Antibody mutations against a Bacillota HTH luxR-type domain-containing protein

Target sequence: MDGGFDRKKKLLEELSARELDVLKLIARGFSNDQIARTLFISPHTVKNHVSNIYRKMGMDDRTQVAITALRLGLVPLEKINGDG

Starting antibody, with heavy (HC) and light (LC) chains each numbered sequentially: VH: EVQLQESGPSLVKPSQTLSLTCSVTGDSVTSDPWSWIRKFPGNKLEYMGYIGLLGKAAYHPSLKSRISITRDTSKNQYYLQLNSVTTEDTATYYCASASQPVWGAGTTVTVSS VL: DIVLTQSPATLSVTPGDSVSLSCRASQSVGEDLHWYQQKSHESPRLLIKYISQSLSGIPSRFSGSGSGTDFTLSINSVETEDFGMYFCQQSLEEIFTFGGGTKLEIK

Backbone model:
Amino acid sequence: MDGGFDRKKKLLEELSARELDVLKLIARGFSNDQIARTLFISPHTVKNHVSNIYRKMGMDDRTQVAITALRLGLVPLEKINGDG
Amino acid sequence: EVQLQESGPSLVKPSQTLSLTCSVTGDSVTSDPWSWIRKFPGNKLEYMGYIGLLGKAAYHPSLKSRISITRDTSKNQYYLQLNSVTTEDTATYYCASASQPVWGAGTTVTVSS
Amino acid sequence: DIVLTQSPATLSVTPGDSVSLSCRASQSVGEDLHWYQQKSHESPRLLIKYISQSLSGIPSRFSGSGSGTDFTLSINSVETEDFGMYFCQQSLEEIFTFGGGTKLEIK
Repeated sequence: MDGGFDRKKKLLEELSARELDVLKLIARGFSNDQIARTLFISPHTVKNHVSNIYRKMGMDDRTQVAITALRLGLVPLEKINGDG
Repeated sequence: EVQLQESGPSLVKPSQTLSLTCSVTGDSVTSDPWSWIRKFPGNKLEYMGYIGLLGKAAYHPSLKSRISITRDTSKNQYYLQLNSVTTEDTATYYCASASQPVWGAGTTVTVSS
Repeated sequence: DIVLTQSPATLSVTPGDSVSLSCRASQSVGEDLHWYQQKSHESPRLLIKYISQSLSGIPSRFSGSGSGTDFTLSINSVETEDFGMYFCQQSLEEIFTFGGGTKLEIK
């Protein structure tokens, strides 16, 4: 049907190394504050990177972005409880 | 506790490639962005670049043409390669994590004929 | 990239003096401005993060202030252990940069 998986993999190539790190941490369920501490940048700067990721990936939903990153293999699949 | 240790040659000749290793213990080399930073004899610090969580590196613009930062997850190490060195590359080289942050003790490299 | 300009380059003081170290950024860095101390034969040590947040174990005589492009590290009543190099660092851009440093020395 649609080659959307391959298109989304190519979109990852347009992300900077920092944006790719932010995307990975979103996929692991980190909050912006947790991402900020991990990368040693402010939460405001994390929000700017998140906005750039949304724009570059053509998405506007954190859950959609996280699921997409998991499907693309950025993070090993873990059991994800919808409650959590 | 995370510990970082730099290793490599203390003397490199001009035009050669400087190669350094950072050995990481207490954490995975894939769990944090890992940086190379150097201090010149005049006490100036330069952030050379880092390797991110997924292995993509980013570099200082002035070094882009001759720097490479890579990693080996099986050895839990990451590496600096700096090509075509000159005496201006004489410095103390540090590896460092982003979180906490944690710095190695540093290794002094002299570039001299 | 973002240039951080520190002044003065050298600051000679007597223990007990209070001092201020300046860091000016070539463009706004928001809150992404940090201060490091480096003593002889040691690795840099983070003193203050995000302009004004002290790390655990840092003496209360160290404080940071400022906003946008203009930042200050203050040391109230300098002690002999405080002599060494001080660097500001920005983390707004993907590639961090350091200021040129201020040497704090006894005189």

All structures and changes in binding described here are computed predictions, not measurements.

LC E31 has no steady target contact, while LC E94 packs on target R18 and hydrogen-bonds to the A17 and R18 backbone. How do LC E31D and E94D affect affinity? No discernible effect is predicted, so the starting design remains the template. LC D31 grazes target S42. The shorter LC D94 loses the hydrogen bonds but still meets target R18, where its negative charge may suffice.

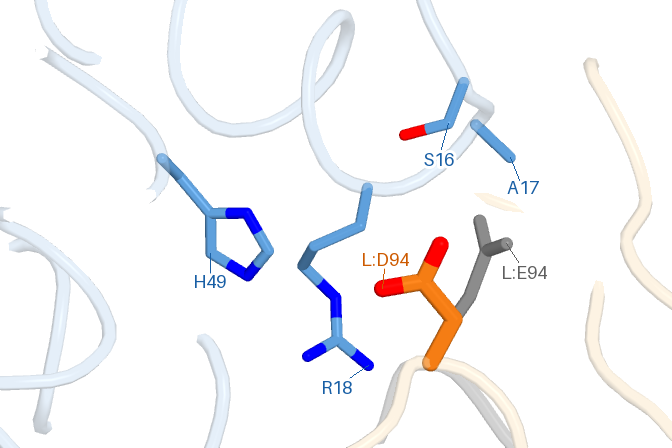
LC E94D near target A17 and R18, with the old side chain gray, the new one orange and target residues blue. The close-ups each come from a single predicted structure, whose polar contacts are dashed; some don't hold up in repeat predictions, and the text doesn't count them.

HC A98 brushes target T38, L39 and F40. Is HC A98N likely to make the binder stickier? No, binding is likely unchanged. Asparagine only skims target R18, L39 and F40, and its amide finds no hydrogen-bond partner.

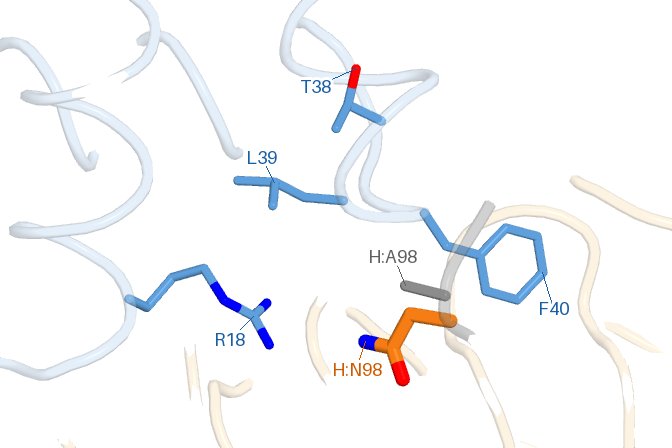
HC A98N beside target R18, T38, L39 and F40.

HC L54 packs on target L20, K24 and L74, and LC H34 on target F40. Is there any binding benefit from HC L54D with LC H34P? None. The pair is a large predicted liability, leaving no reliable pose. A charge beside leucines could be costly, as could proline's backbone constraint, but their effects cannot be separated.

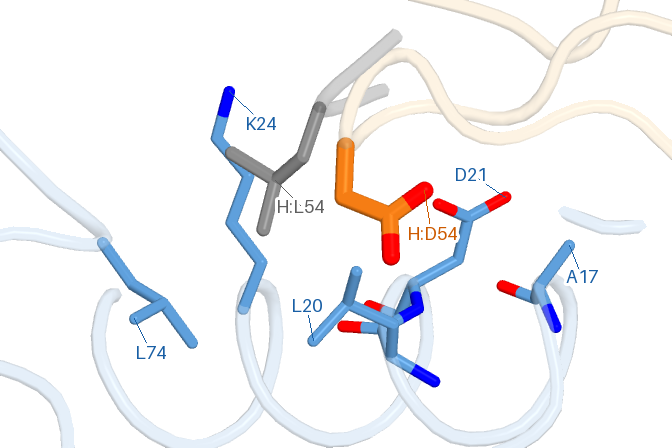
HC L54D, laid onto the template's pose, near target L20, K24 and L74.

HC T30 grazes target K24, and LC E94 engages target A17 and R18. What do HC T30D and LC E94N do to affinity? Predicted affinity decreases. HC D30 only skims target K24 and K79, and LC N94 only skims target S16, R18 and H49. Since aspartate was tolerated at LC 94, losing the charge beside the arginine may matter, though HC T30D could also contribute.

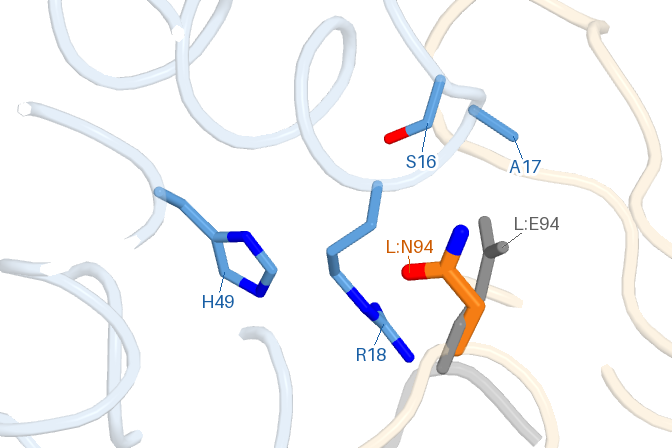
LC E94N near target S16, R18 and H49.

HC Y50 packs on target A17 and hydrogen-bonds to the R18 backbone. HC K56 packs on target A17 and L20 and bonds to the L15 backbone. Are HC Y50F and K56E likely to make the binder stickier? No, likely unchanged. Both hydrogen bonds go, but the packing persists and HC F50 adds target R18. New bonds from LC E94 to target S16 and R18 may compensate.

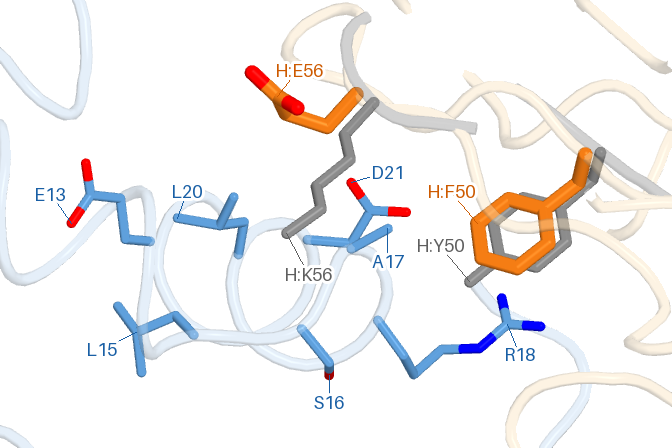
HC Y50F and K56E near target L15, A17, R18 and L20.

LC H34 lies against target F40. Does binding benefit from LC H34W? No benefit and no harm are predicted. The larger ring reaches target I41 as well as F40, and LC F96 also meets I41. There seems to be room here, but the added contact brings no evident reward.

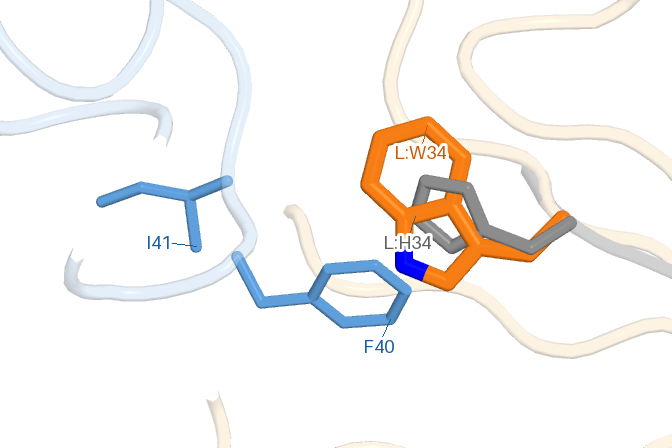
LC H34W beside target F40 and I41.

HC P33 rests on target L39. HC L53 packs on target D21, K24 and L25, with its backbone bonded to D21. How does affinity respond to HC P33I and L53F? It is predicted to decrease. HC I33 adds contact with target D21 and HC F53 with target L39, but LC E94 loses its bond to target A17. The extra bulk may shift the fit unfavorably.

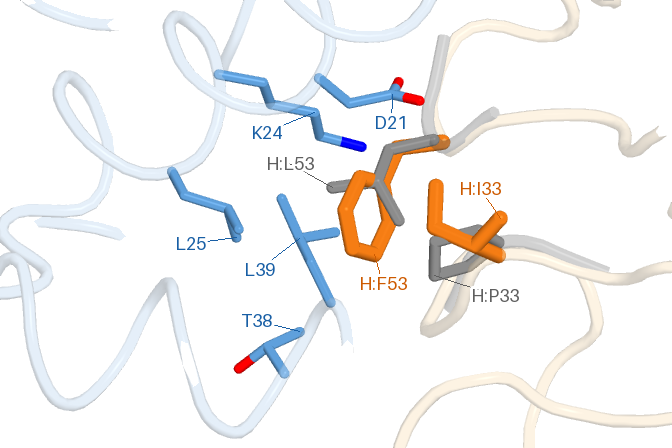
HC P33I and L53F near target D21, K24, L25 and L39.

With HC L53 still against target D21, K24 and L25, and LC H34 against target F40, is HC L53K plus LC H34W likely to be stickier? No, likely far less sticky, with no dependable pose. LC H34W alone was harmless, which points to the lysine. Its charge probably suits neither target L25 nor the like-charged K24.

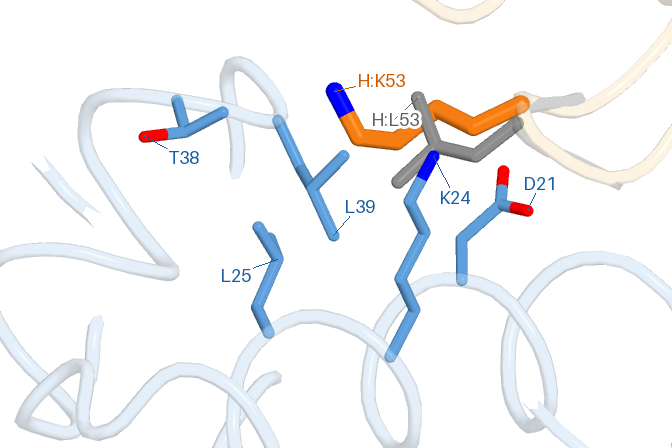
HC L53K near target D21, K24 and L25.

LC Y50 packs on target I41 and S42 and hydrogen-bonds to the I41 backbone. Is there any binding benefit from LC Y50F? Yes, a predicted benefit, and this variant becomes the template. The hydrogen bond disappears, but the ring now packs on target F40 too. Without its hydroxyl, it probably settles better against this hydrophobic loop.

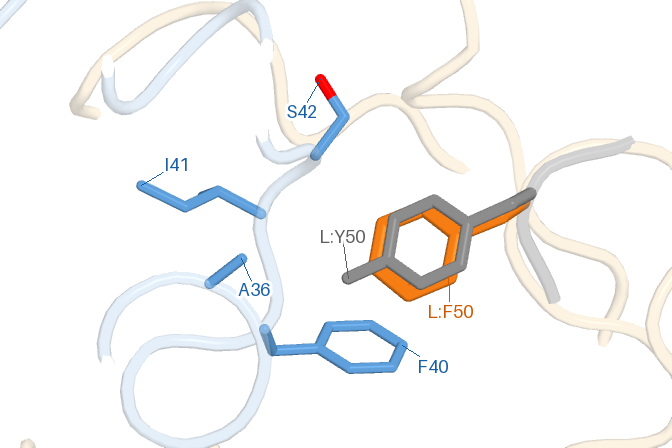
LC Y50F beside target F40, I41 and S42.

HC L53 contacts target D21, K24 and L25, while LC F50 covers target F40, I41 and S42. What effect do HC L53P and LC F50Y have on affinity? Predicted affinity falls sharply, and no credible pose emerges. Tyrosine merely restores the starting residue, so proline is the likely cause of the lost pose. It lacks a backbone NH and may disrupt the bond to target D21.

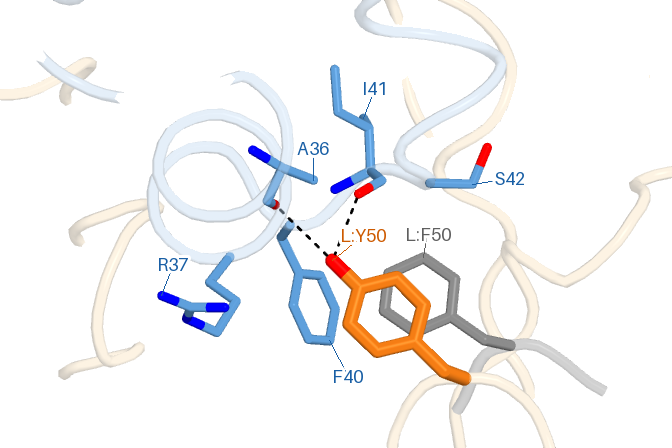
LC F50Y near target F40, I41 and S42.

HC P33 touches target L39, and HC L54 touches target L20, K24 and L74. Are HC P33G and L54Y likely to make the binder stickier? No, likely less sticky. Glycine makes no steady contact, and tyrosine keeps only target K24. The lost hydrophobic packing may outweigh new hydrogen bonds from HC Y47 and Y50 to target R18 and D21, respectively.

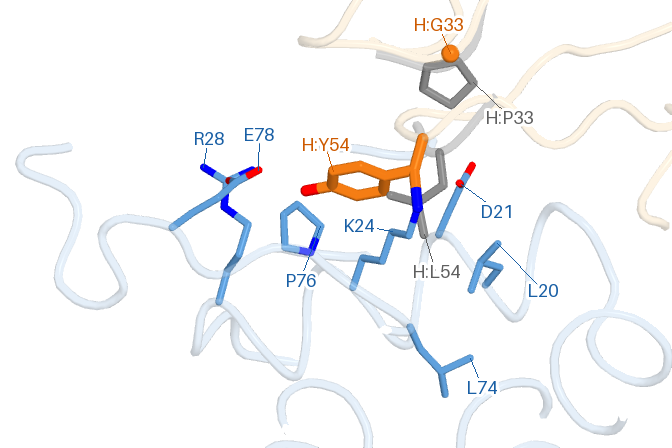
HC P33G and L54Y with target L20, K24 and L74.

HC Y50 engages target A17 and R18, while LC F96 grazes target R18 and F40. Does binding gain anything from HC Y50A with LC F96Y? The prediction is neither benefit nor harm. Alanine loses touch with the target, but LC Y96 hydrogen-bonds to target R18 and LC E94 packs on target A17, perhaps offsetting the loss.

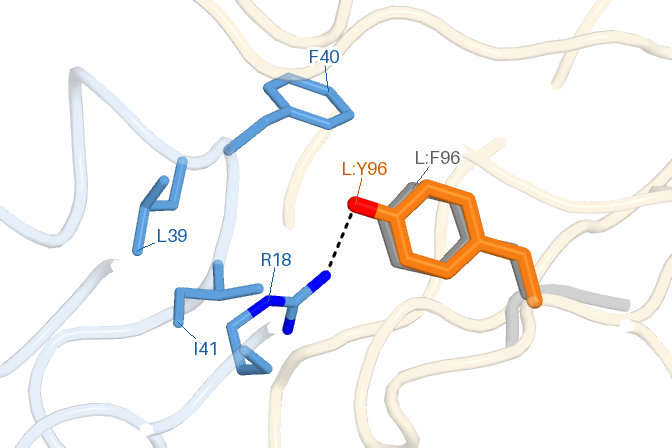
LC F96Y near target R18, F40 and I41.

HC D32 brushes target T38, and HC L54 packs on target L20, K24 and L74. How do HC D32V and L54S affect affinity? Predicted affinity increases, and both mutations enter the template. Valine still only brushes target T38. Serine keeps target L20 and gains a backbone hydrogen bond to D21, while the HC L53 backbone bonds to target K24. A small residue may let this loop sit closer, though neither mutation is tested alone.

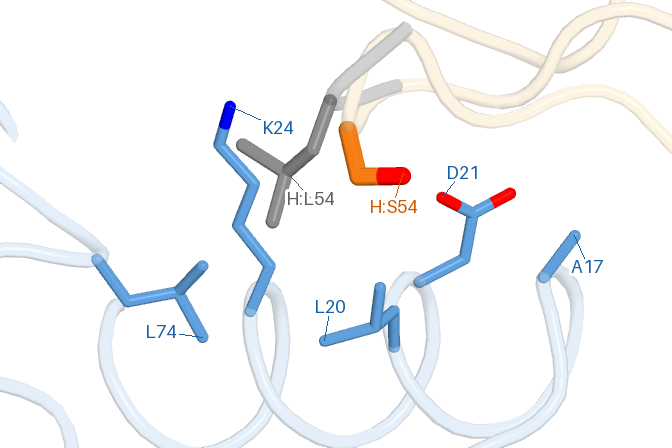
HC L54S near target L20, D21 and K24.

HC Y50 still contacts target A17 and R18. Is HC Y50L likely to make the binder stickier? No, likely unchanged. Leucine makes no steady contact, and HC L53 loses its bond to target K24. However, HC V32 now packs on target T38 and LC S91 gains contacts with target R18 and F40, which may balance the losses.

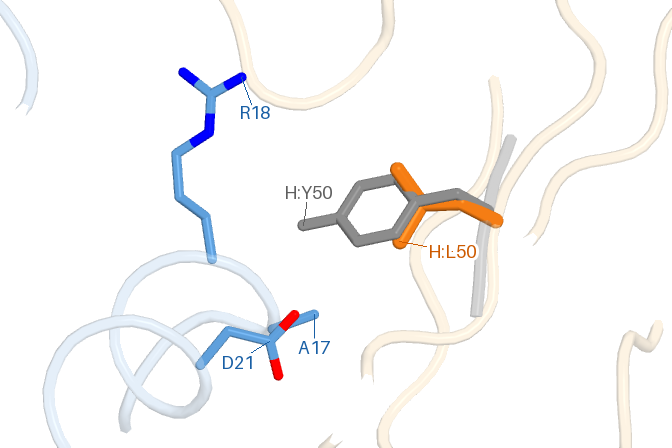
HC Y50L near target A17, R18 and D21.

HC W34 has no steady target contact, and LC S91 hydrogen-bonds to the target F40 backbone. Is there any binding benefit from HC W34R with LC S91T? Yes, a benefit is predicted, and both join the template. Threonine keeps the bond and adds packing on target F40, plausibly through its extra methyl group. HC A98 also packs on target F40, and HC S99 packs on and bonds to target T38. HC R34 stays out of contact, but an indirect contribution remains possible.

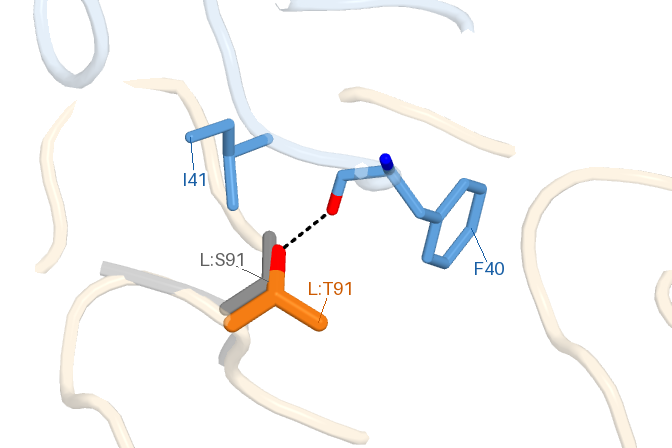
LC S91T beside target F40 and I41.

LC L92 packs on target T45. What does LC L92G do to affinity? No discernible effect is predicted. Glycine hardly reaches target T45, while LC E94 gains a backbone bond to target R18. The leucine contact seems dispensable or easily compensated.

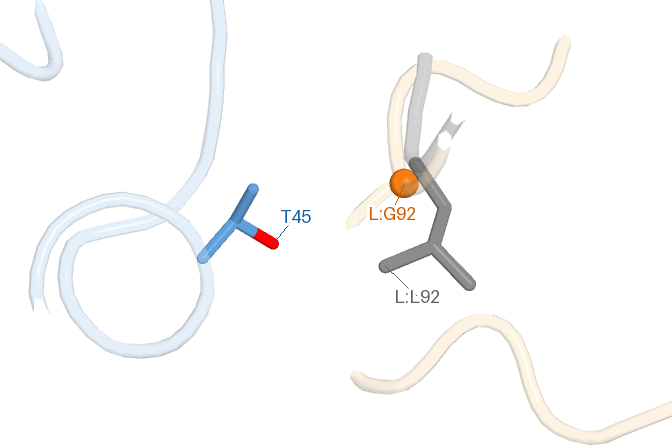
LC L92G beside target T45.

HC Y50 now packs on both target A17 and R18 and bonds to the R18 backbone. Is HC Y50V likely to make the binder stickier? No, likely less sticky. Valine loses these contacts. The backbone of LC T91, L92 and E93 gains bonds to target R18, but HC S99 and LC F96 lose packing on target F40 and R18, respectively. Alanine and leucine also lost contact yet were tolerated in earlier templates, so the cost may depend on the surrounding residues.

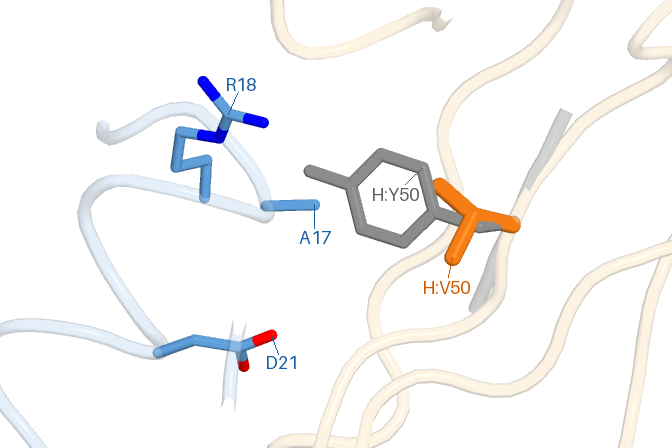
HC Y50V near target A17, R18 and D21.

The best design carries HC D32V, W34R and L54S with LC Y50F and S91T. It has a confidently modelled interface and is predicted to bind far better than the start.

Final sequence: VH: EVQLQESGPSLVKPSQTLSLTCSVTGDSVTSVPRSWIRKFPGNKLEYMGYIGLSGKAAYHPSLKSRISITRDTSKNQYYLQLNSVTTEDTATYYCASASQPVWGAGTTVTVSS VL: DIVLTQSPATLSVTPGDSVSLSCRASQSVGEDLHWYQQKSHESPRLLIKFISQSLSGIPSRFSGSGSGTDFTLSINSVETEDFGMYFCQQTLEEIFTFGGGTKLEIK

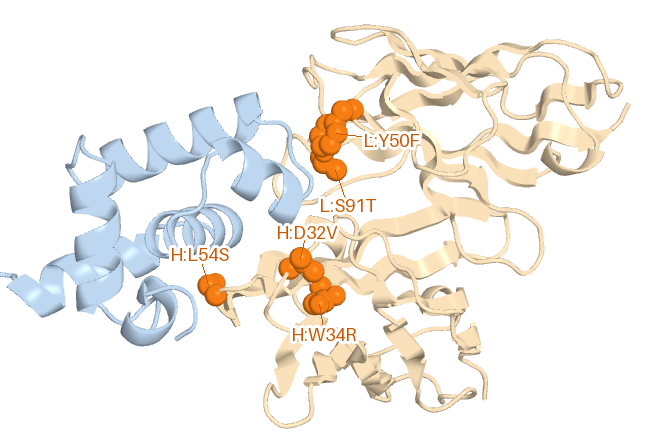
The final complex, with the target pale blue, the binder pale orange and side chains that differ from the start as orange spheres.

The predictions favor a binder that surrounds the target's F40–S42 loop. Phenylalanine is preferred to tyrosine at LC 50, and threonine at LC 91 offers both packing and a hydrogen bond. LC H34, L46 and K49 and HC A98 and S99 also enclose target F40, while LC D32 bonds to target S42 and T45.

Along the target helix from A17 to L25, the predictions favor leucine at HC 53, a small residue such as serine at HC 54, and backbone bonds from both to target D21. An acidic residue at LC 94 suits target R18, and proline at HC 33 suits target L39. HC 50 tolerates several substitutions, but none improves on tyrosine.

The clearest things to avoid are lysine or proline at HC 53, and valine at HC 50 in the final template. Phenylalanine at HC 53, aspartate or tyrosine at HC 54, proline at LC 34, asparagine at LC 94 and replacements of HC P33 are also suspect, though each appears only in a pair of mutations predicted to weaken binding.